# Mutating a nanobody against an Asgard group ester cyclase

Target, an ester cyclase from the Asgard group (possibly one domain of it): MTNKKYQDLVREMYIAFNNRDWDGWTKYFDDKTIDYVPSLKEPLIGRKIIRENNKEFVKAIPNVKSEMTNIFGQDNWVCAQGIVTVTYVATKKSFRVPVCMIVKFEGDTVREIHEYFDQLSFQT

Starting nanobody, numbered sequentially like the target: QVQLVESGGGLVQAEGSLRLSCLVSGDSKNLLFIGWYRQAPGKQREFVARILNFGVIEYADSVRGRFTISKDNSKKTLYLQMGSLQPEDTAVYYCRLRGADDYWGQGTQVTVSS

The two are predicted to dock like this:
């Protein structure tokens, strides 16, 4: 599979996120997919838990939007840079959180996700 | 195995403050969030506040602006700073850790008198 195809799969993940389509977000995940989250010493492992994590995230900040601002890659690696926009319902304040998501593929499967962002940006 | 032990409950006058602590022992796999729930007499247990693994903090509308959730990873302790307490905040407060499994503490009683 070409790296351009891998980038298209990551673009699908971004579209699925904004549509709250968690089956689409995890379409290429399996029970061994690893999600490295900045605030966790141990990663999330498995499609089921990663899907549940996304549901909880959007439940906590239901107005969240994700916009990809740059994407590139080589071999089986894709880097997607983006902005997560958070609108806090109680105060109506919005802020923008720069994020980076690095995805490692094995064949057609997402093997690893490495997320990079300042976790303090989500504390209101 | 994860154990959660709450402390810091007690009797307080209306408009007063309390700080609850939850000591977390053991390691959780697939951590999703940690937070506080409460149950008043005759009512169902309800959400109060939580910290998700991305660092997102969520509050119930009834406590927003009055309560502050925080954690200290070095002490393995989750806190709930409760201010401007009202009689309707009277409840047993429970610490919850949601991961691969769902863990609850034994609860700590908070009583707010007028």
């Amino acid at each position: 599979m070409t790296n351009k195809k891998y980038q298209d799969l990551v673009r699908e993940m971004y579209i699925a996120f904004n549509n709250r389509d968690w089956d689409g977000w995890t379409k290429y995940f399996d029970d061994k997919t690893i999600d490295y989250v900045p605030s966790l010493k141990e990663p999330l492992i498995g499609r089921k838990i990663i899907r549940e994590n996304n549901k909880e995230f959007v439940k906590a900040i239901p107005n969240v939007k994700s916009e990809m601002t740059n994407i590139f890659g080589q071999d089986n690696w894709v880097c997607a840079q983006g902005i997560v926009t958070v609108t806090y319902v109680a105060t109506k304040k919005s802020f923008r959180v720069p994020v980076c998501m690095i995805v490692k593929f094995e064949g057609d499967t997402v093997r690893e996700i490495h997320e990079y962002f300042d976790q303090l940006s989500f504390q209101t | 195995q994860v154990q959660l032990v709450e402390s810091g409950g007690g009797l307080v006058q209306a408009e007063g403050s309390l700080r609850l602590s939850c000591l977390v022992s053991g390691d959780s796999k697939n951590l999703l969030f940690i937070g506080w729930y409460r149950q008043a007499p005759g009512k169902q247990r309800e959400f109060v506040a939580r910290i998700l693994n991305f660092g997102v903090i969520e509050y119930a509308d009834s406590v927003r602006g009055r309560f502050t959730i925080s954690k200290d990873n070095s002490k393995k302790t989750l806190y709930l700073q409760m201010g401007s307490l009202q009689p309707e905040d009277t409840a047993v407060y429970y610490c919850r850790l949601r991961g691969a499994d769902d863990y609850w503490g034994q609860g700590t009683q908070v009583t707010v008198s007028s």

The structures and the effect of each mutation were computed, not measured.

## Round 1: N53I/G55E

In the binder's CDR2, N53 touched target L40 and hydrogen-bonded to target S39 and N53, while G55 grazed target Q119, F122 and Q123. In the N53I/G55E variant, predicted recognition of the target was far poorer than for the starting design, the first baseline. No reliable pose emerged. Losing a polar side chain or replacing a flexible glycine could each have been responsible.

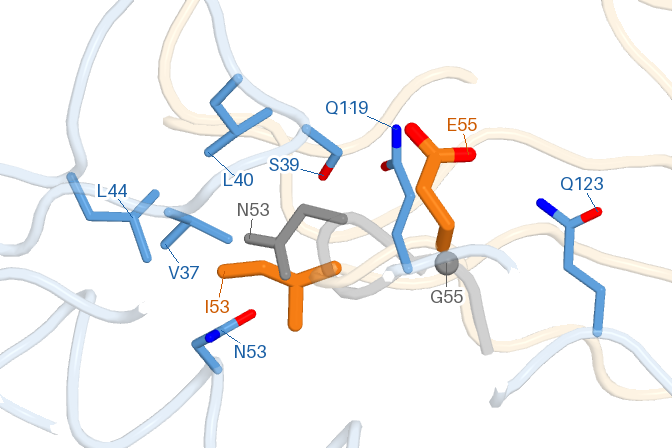
N53I/G55E overlaid on the earlier pose near target S39, L40 and N53, with old side chains gray, new ones orange and target residues blue. Dashes in these pictures mark polar contacts in a single prediction; the description keeps to bonds found in a majority of the models.

## Round 2: L32I/N53Y

Binder L32, in CDR1, lay against target I49, E52 and N53, and binder N53 sat by target S39 and L40. With L32I/N53Y in place, modelled binding was much weaker than the baseline's. The complex was too uncertain to assign a cause.

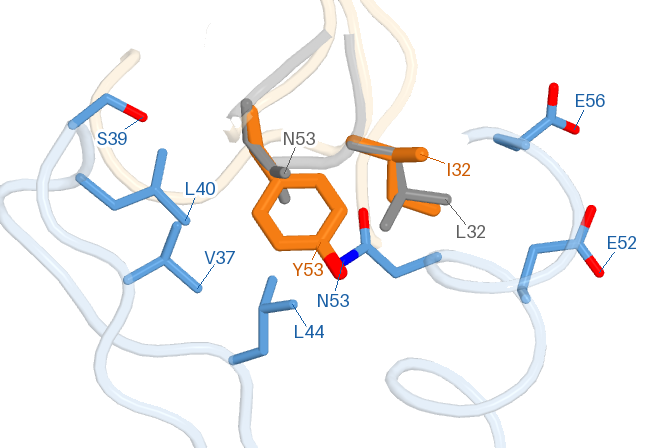
L32I/N53Y overlaid on the earlier pose near target L40, E52 and N53.

## Round 3: N53Y/A100D

Here the replacement of binder N53 was paired with a CDR3 mutation at A100, which had no steady target contact. By the model's reckoning, the variant was a far weaker binder. Again there was no dependable pose to explain why.

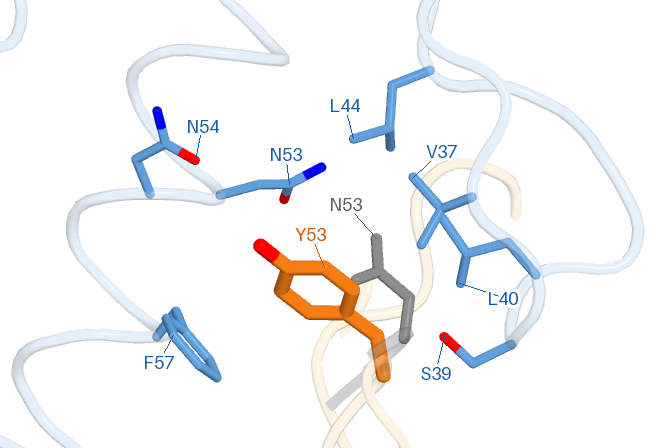
N53Y beside target V37, S39, L40 and L44.

## Round 4: N53Y/E58D

Besides replacing binder N53, this round shortened E58, a CDR2 residue resting on target A60. Binding was expected to be much poorer, and the binder could not be placed with confidence. The recurring tyrosine may have fitted badly in this version of the loop, though it was never tested alone.

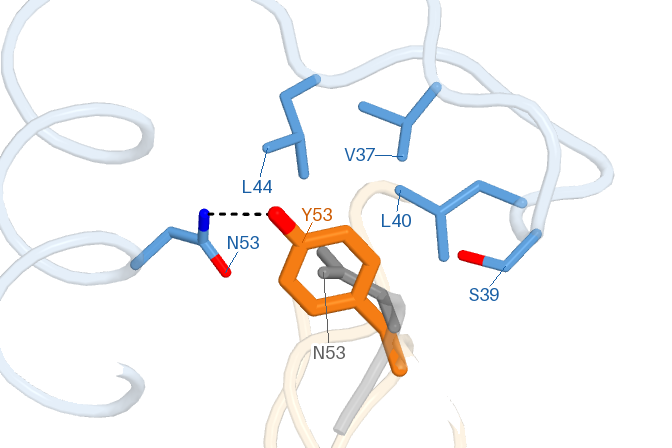
N53Y beside target S39, L40 and N53.

## Round 5: F54Y/G55N

Binder F54 sat among target V37, F57, E115 and F117, while its neighbor G55 only brushed the surface. The variant was predicted to bind more readily and became the baseline.

Y54 kept those contacts, reached target F122 and hydrogen-bonded to target E115. Its backbone also bonded to target S39, as binder N53 lost that bond. N55 made only glancing contact. Tyrosine plausibly suits a greasy site containing a carboxylate, offering both a ring and a hydroxyl, but the two mutations were not separated.

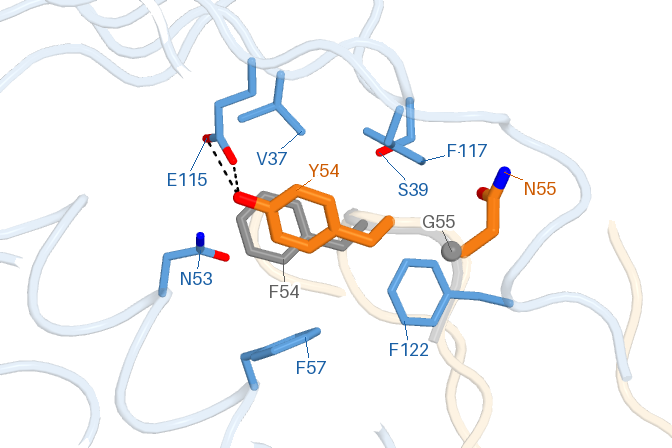
F54Y/G55N with target V37, F57, E115 and F117.

## Round 6: L31Q/N53Y

Binder L31, in CDR1, and binder N53 both touched target L40, and the asparagine still hydrogen-bonded to target N53. Predicted affinity rose, and both mutations were carried forward.

Y53 spread across target V37, L40, L44 and N53 and hydrogen-bonded to the backbone of target E42. Q31 merely grazed target L44, which binder L32 now also touched, and Y54 lost its bond to target S39. Since N53Y had previously appeared in much weaker variants, its value probably depended on its neighbors: Q31, Y54 or N55 may have helped accommodate the ring.

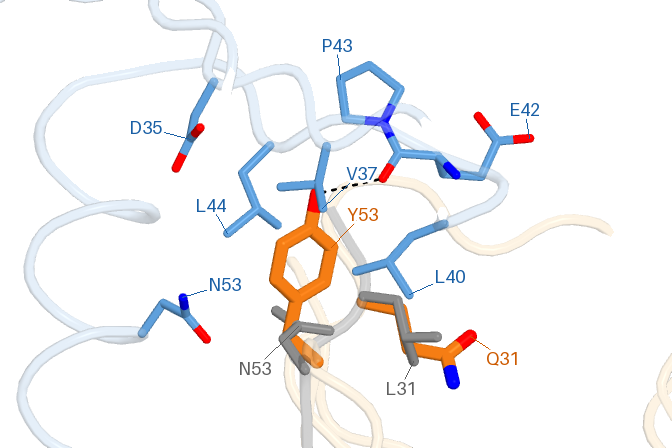
L31Q/N53Y with target V37, L40, E42 and L44.

## Round 7: Y54H/A100V

Binder Y54 lay against target F57 and F117 and hydrogen-bonded to E115, while binder A100 skimmed target I49. Predicted recognition of this variant's target was far poorer, with no trustworthy pose. Histidine is shorter and more polar than tyrosine and may have filled the site badly, although A100V could have contributed.

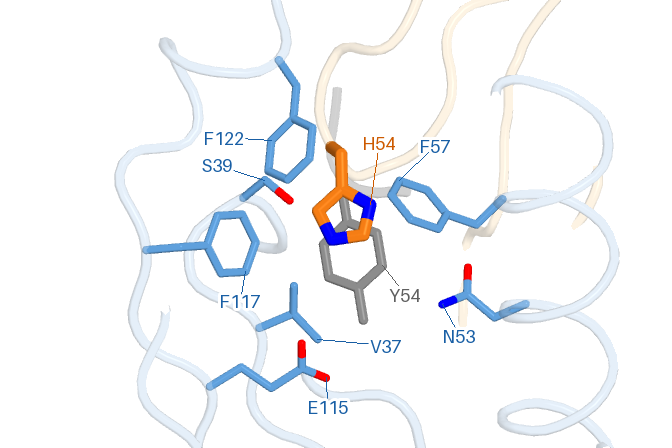
Y54H among target F57, E115 and F117.

## Round 8: N30V/Y53W

In CDR1, binder N30 touched target I49 and hydrogen-bonded to the backbone of target I45. Binder Y53 covered the patch around target L40. With N30V/Y53W in place, computed binding was much weaker and the pose unresolved. Valine cannot make a side-chain hydrogen bond, and tryptophan adds bulk while losing the hydroxyl; either could have mattered.

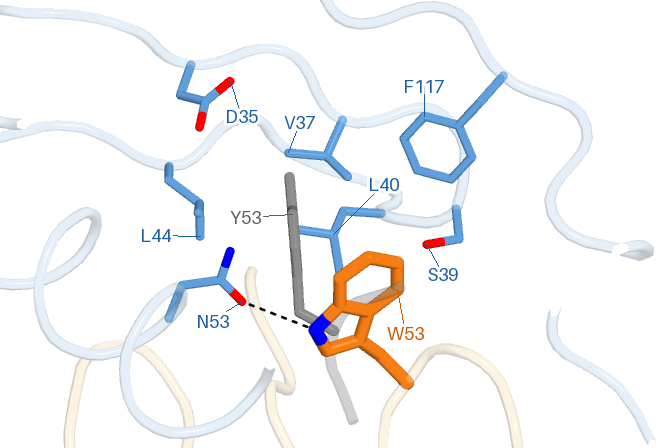
Y53W near target V37, L40 and L44.

## Round 9: L32I

Binder L32 now contacted target L44, E52 and N53. By the model's reckoning, the L32I variant was a stronger binder, and it became the baseline. I32 retained those contacts and added target I49. Because the two side chains are equal in size, the gain likely came from shape, with earlier branching fitting this surface better. It also suggested that isoleucine was not in itself the problem in round 2.

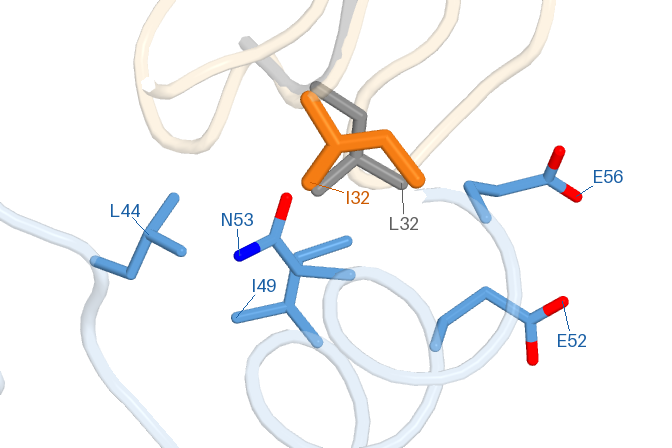
L32I with target L44, I49, E52 and N53.

## Round 10: I32T/R50N

Binder I32 sat against target L44, I49, E52 and N53, and R50, in CDR2, formed a salt bridge with target E56. With both replaced, binding was expected to be far poorer. No convincing pose was found. The pair removed hydrophobic surface and a complementary charge at once, so their costs could not be separated.

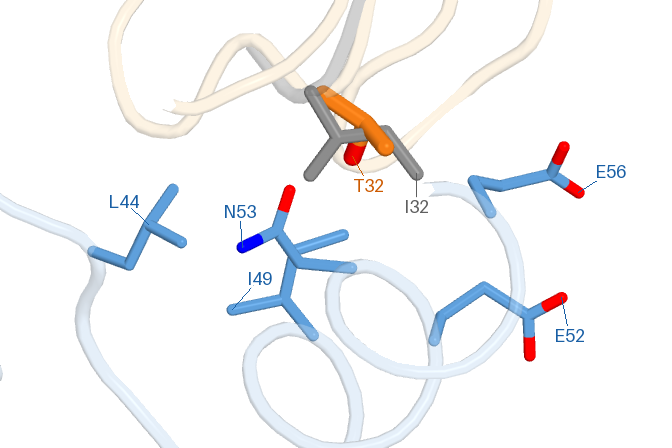
I32T overlaid on the earlier pose near target L44, I49 and E52.

## Round 11: Y53E/G99T

Binder Y53 contacted target V37, L40, L44 and N53 and the E42 backbone, while G99, in CDR3, barely reached target I49. The variant was predicted to bind less readily.

E53 kept contact with target V37 and hydrogen-bonded to target N53, but gave up L40, L44 and E42 and brought its negative charge near target E115. T99 remained peripheral. Lost packing and repulsion probably outweighed gains elsewhere, including a salt bridge from binder R98 to target E52.

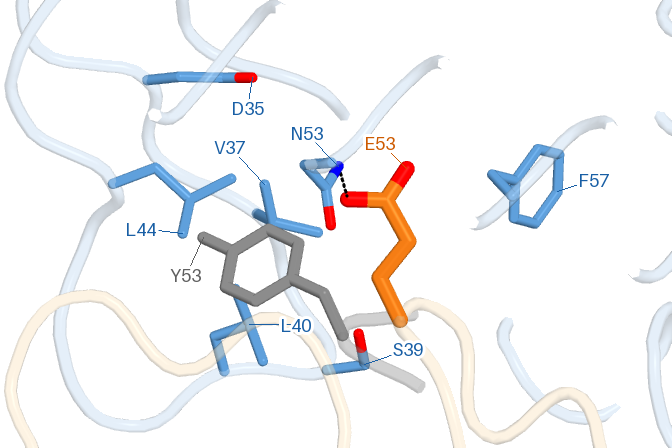
Y53E near target V37, L40, L44 and N53.

## Round 12: N30F

Binder N30 rested on target I45 and I49 and hydrogen-bonded to the I45 backbone. With phenylalanine there, predicted affinity dropped sharply, and no reliable pose remained. This single mutation suggested that, despite the hydrophobic neighbors, the position needs a small side chain able to bond to the target's backbone.

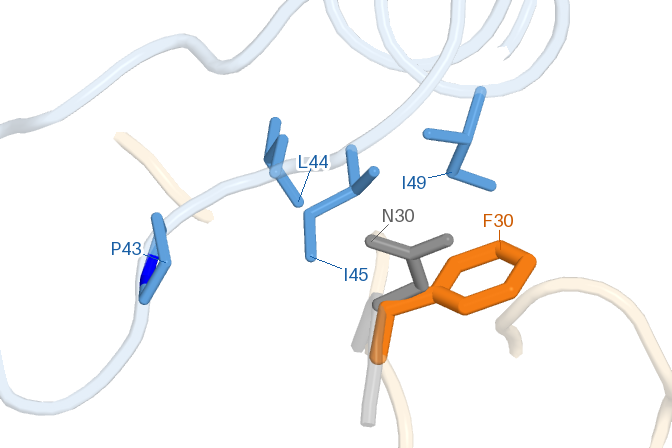
N30F overlaid on the earlier pose near target I45 and I49.

## Round 13: Q31I/L52F

Binder Q31 only grazed target L44, whereas L52, in CDR2, lay against target E56 and A60. In the Q31I/L52F variant, modelled recognition was much poorer. A ring might have crowded the target helix, but without a dependable pose neither mutation could be singled out.

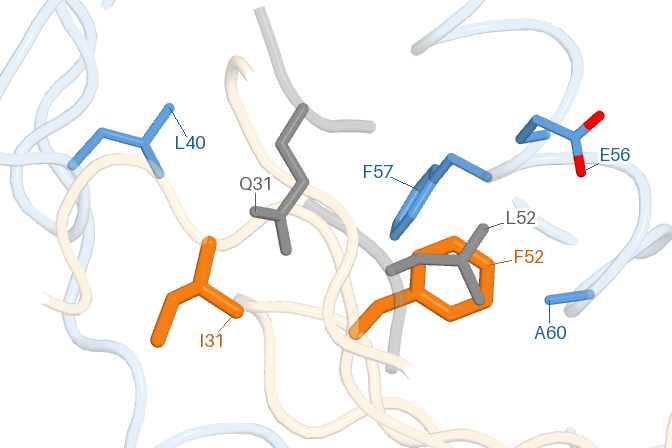
Q31I/L52F near target L40, E56, F57 and A60.

## Round 14: Y53D/Y59L

Binder Y53 spanned target V37, L40 and L44, while Y59, in CDR2, had no steady target contact. With Y53D/Y59L in place, computed binding was weaker than the baseline's.

D53 touched target L40 and hydrogen-bonded to target S39 and N53, but lost V37, L44 and the E42 bond. L59 stayed clear of the target. As with glutamate, new polar bonds apparently could not replace the ring's coverage, though neither acid was tested alone.

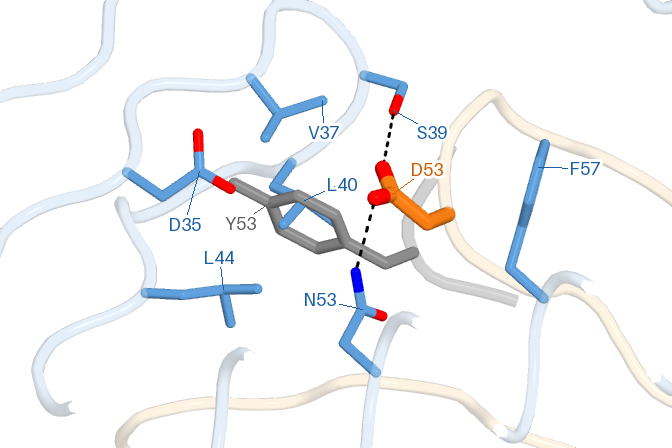
Y53D near target S39, L40 and N53.

## Round 15: I32Y

Binder I32 fitted between target L44 and the helix residues I49, E52 and N53. By the model's reckoning, the I32Y variant was a far weaker binder. Y32 kept the helix contacts but lost target L44, and binder Y53 traded its bond to the target E42 backbone for bonds to D35 and E115. The larger ring seemed to displace a favorable arrangement of its neighbors.

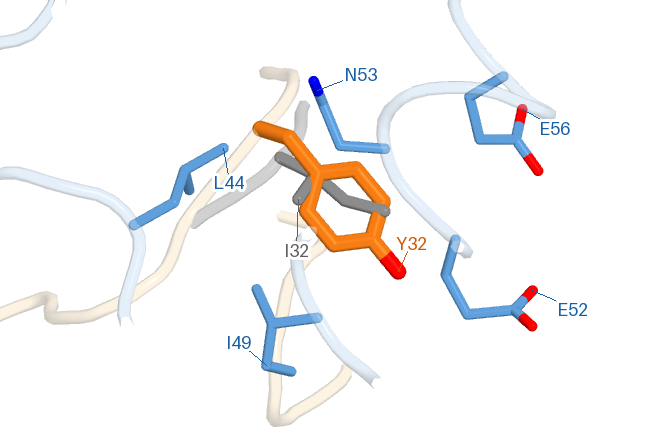
I32Y with target L44, I49, E52 and N53.

## Round 16: A100S

Binder A100 lay at the edge of the interface, just touching target I49. With serine there, binding was expected to be comparable, and the baseline was kept. S100 made the same faint contact, so its hydroxyl apparently added little.

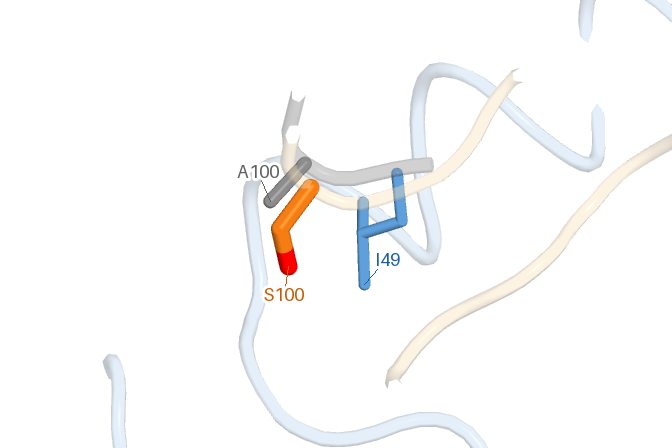
A100S beside target I49.

## Round 17: N30Y/Y54A

Binder N30 hydrogen-bonded to the target I45 backbone, and binder Y54 to target E115 from its place among V37, F57 and F117. The variant was predicted to bind much less readily.

Y30 lay on target P43, L44 and I45 without the backbone bond. A54 touched target F117 and F122 and bonded to S39 through its backbone, but lost V37, F57 and E115. Binder Y53 also lost target E42 and L44. Both mutations probably contributed, since each removed an anchoring interaction.

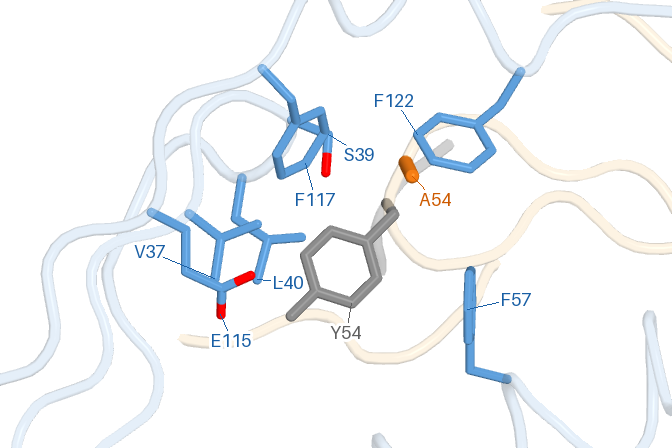
Y54A among target V37, F57, E115 and F117.

## Round 18: N55Q

Binder N55 made only passing contact with target L40. With glutamine there, predicted affinity was about level, and the baseline stayed. Q55 settled against target L40 and binder V56 gained contact with target Y88, but the added contacts brought no clear benefit.

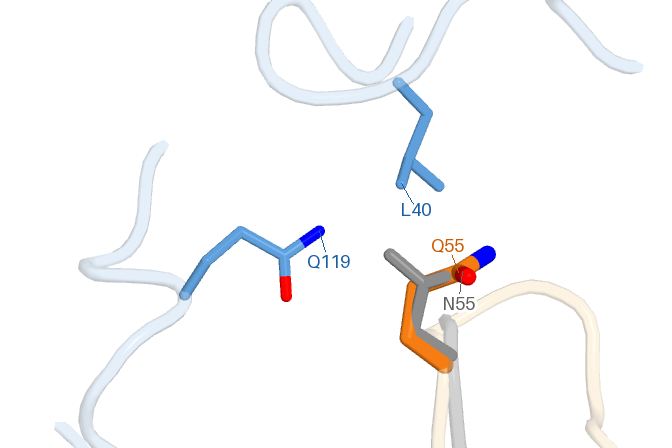
N55Q near target L40 and Q119.

## Round 19: N30L/V56I

Binder N30 held the target I45 backbone, and V56, in CDR2, nestled against target F57, I61 and F122. In the N30L/V56I variant, predicted recognition was far poorer and the pose uncertain. Leucine is near asparagine in size but cannot make its hydrogen bond, which fitted the other results at position 30. The effect of V56I remained unknown.

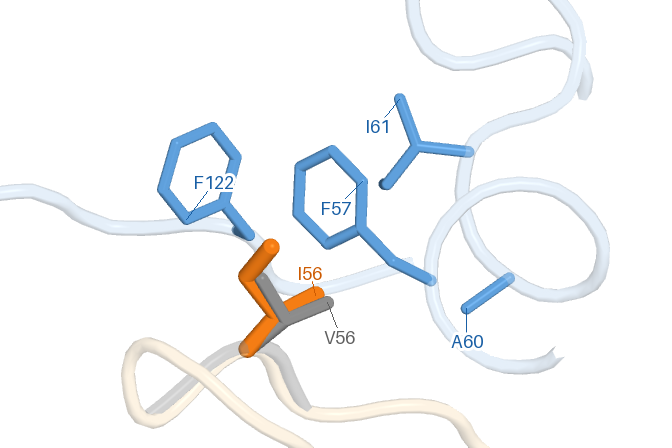
V56I overlaid on the earlier pose near target F57, I61 and F122.

## What the predictions favor

The best design came from round 9 and carried L31Q/L32I/N53Y/F54Y/G55N. It was predicted to bind far better than the starting nanobody, with a confidently modelled interface.

Final sequence: QVQLVESGGGLVQAEGSLRLSCLVSGDSKNQIFIGWYRQAPGKQREFVARILYYNVIEYADSVRGRFTISKDNSKKTLYLQMGSLQPEDTAVYYCRLRGADDYWGQGTQVTVSS

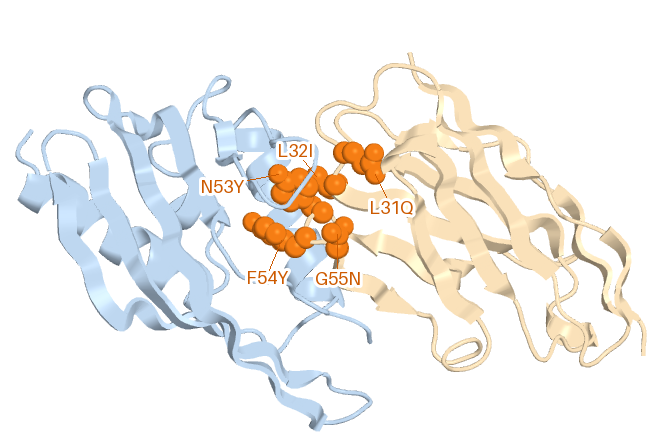
The final complex, with the target pale blue, the binder pale orange and side chains that differ from the start as orange spheres.

CDR1 and CDR2 carried the interface. The predictions favored tyrosine at binder position 54, packing among target V37, F57 and F117 and bonding to E115. They favored another at 53, covering target V37, L40 and L44 and bonding to the E42 backbone, but only once nearby residues had changed. Binder position 32 preferred compact, branched isoleucine against target L44 and I49, and position 30 preferred asparagine for the target I45 backbone.

Binder F33, R50, L52, V56 and E58 completed the interface around target E56, F57, A60 and I61, with R50 supplying a salt bridge. None was mutated alone, so keeping them is the cautious choice. Binder positions 55 and 100 tolerated conservative changes.

The predictions argued most directly against aromatic rings at binder positions 30 and 32. Paired mutations also counted against aliphatic side chains at 30, acids at 53 and smaller residues at 54.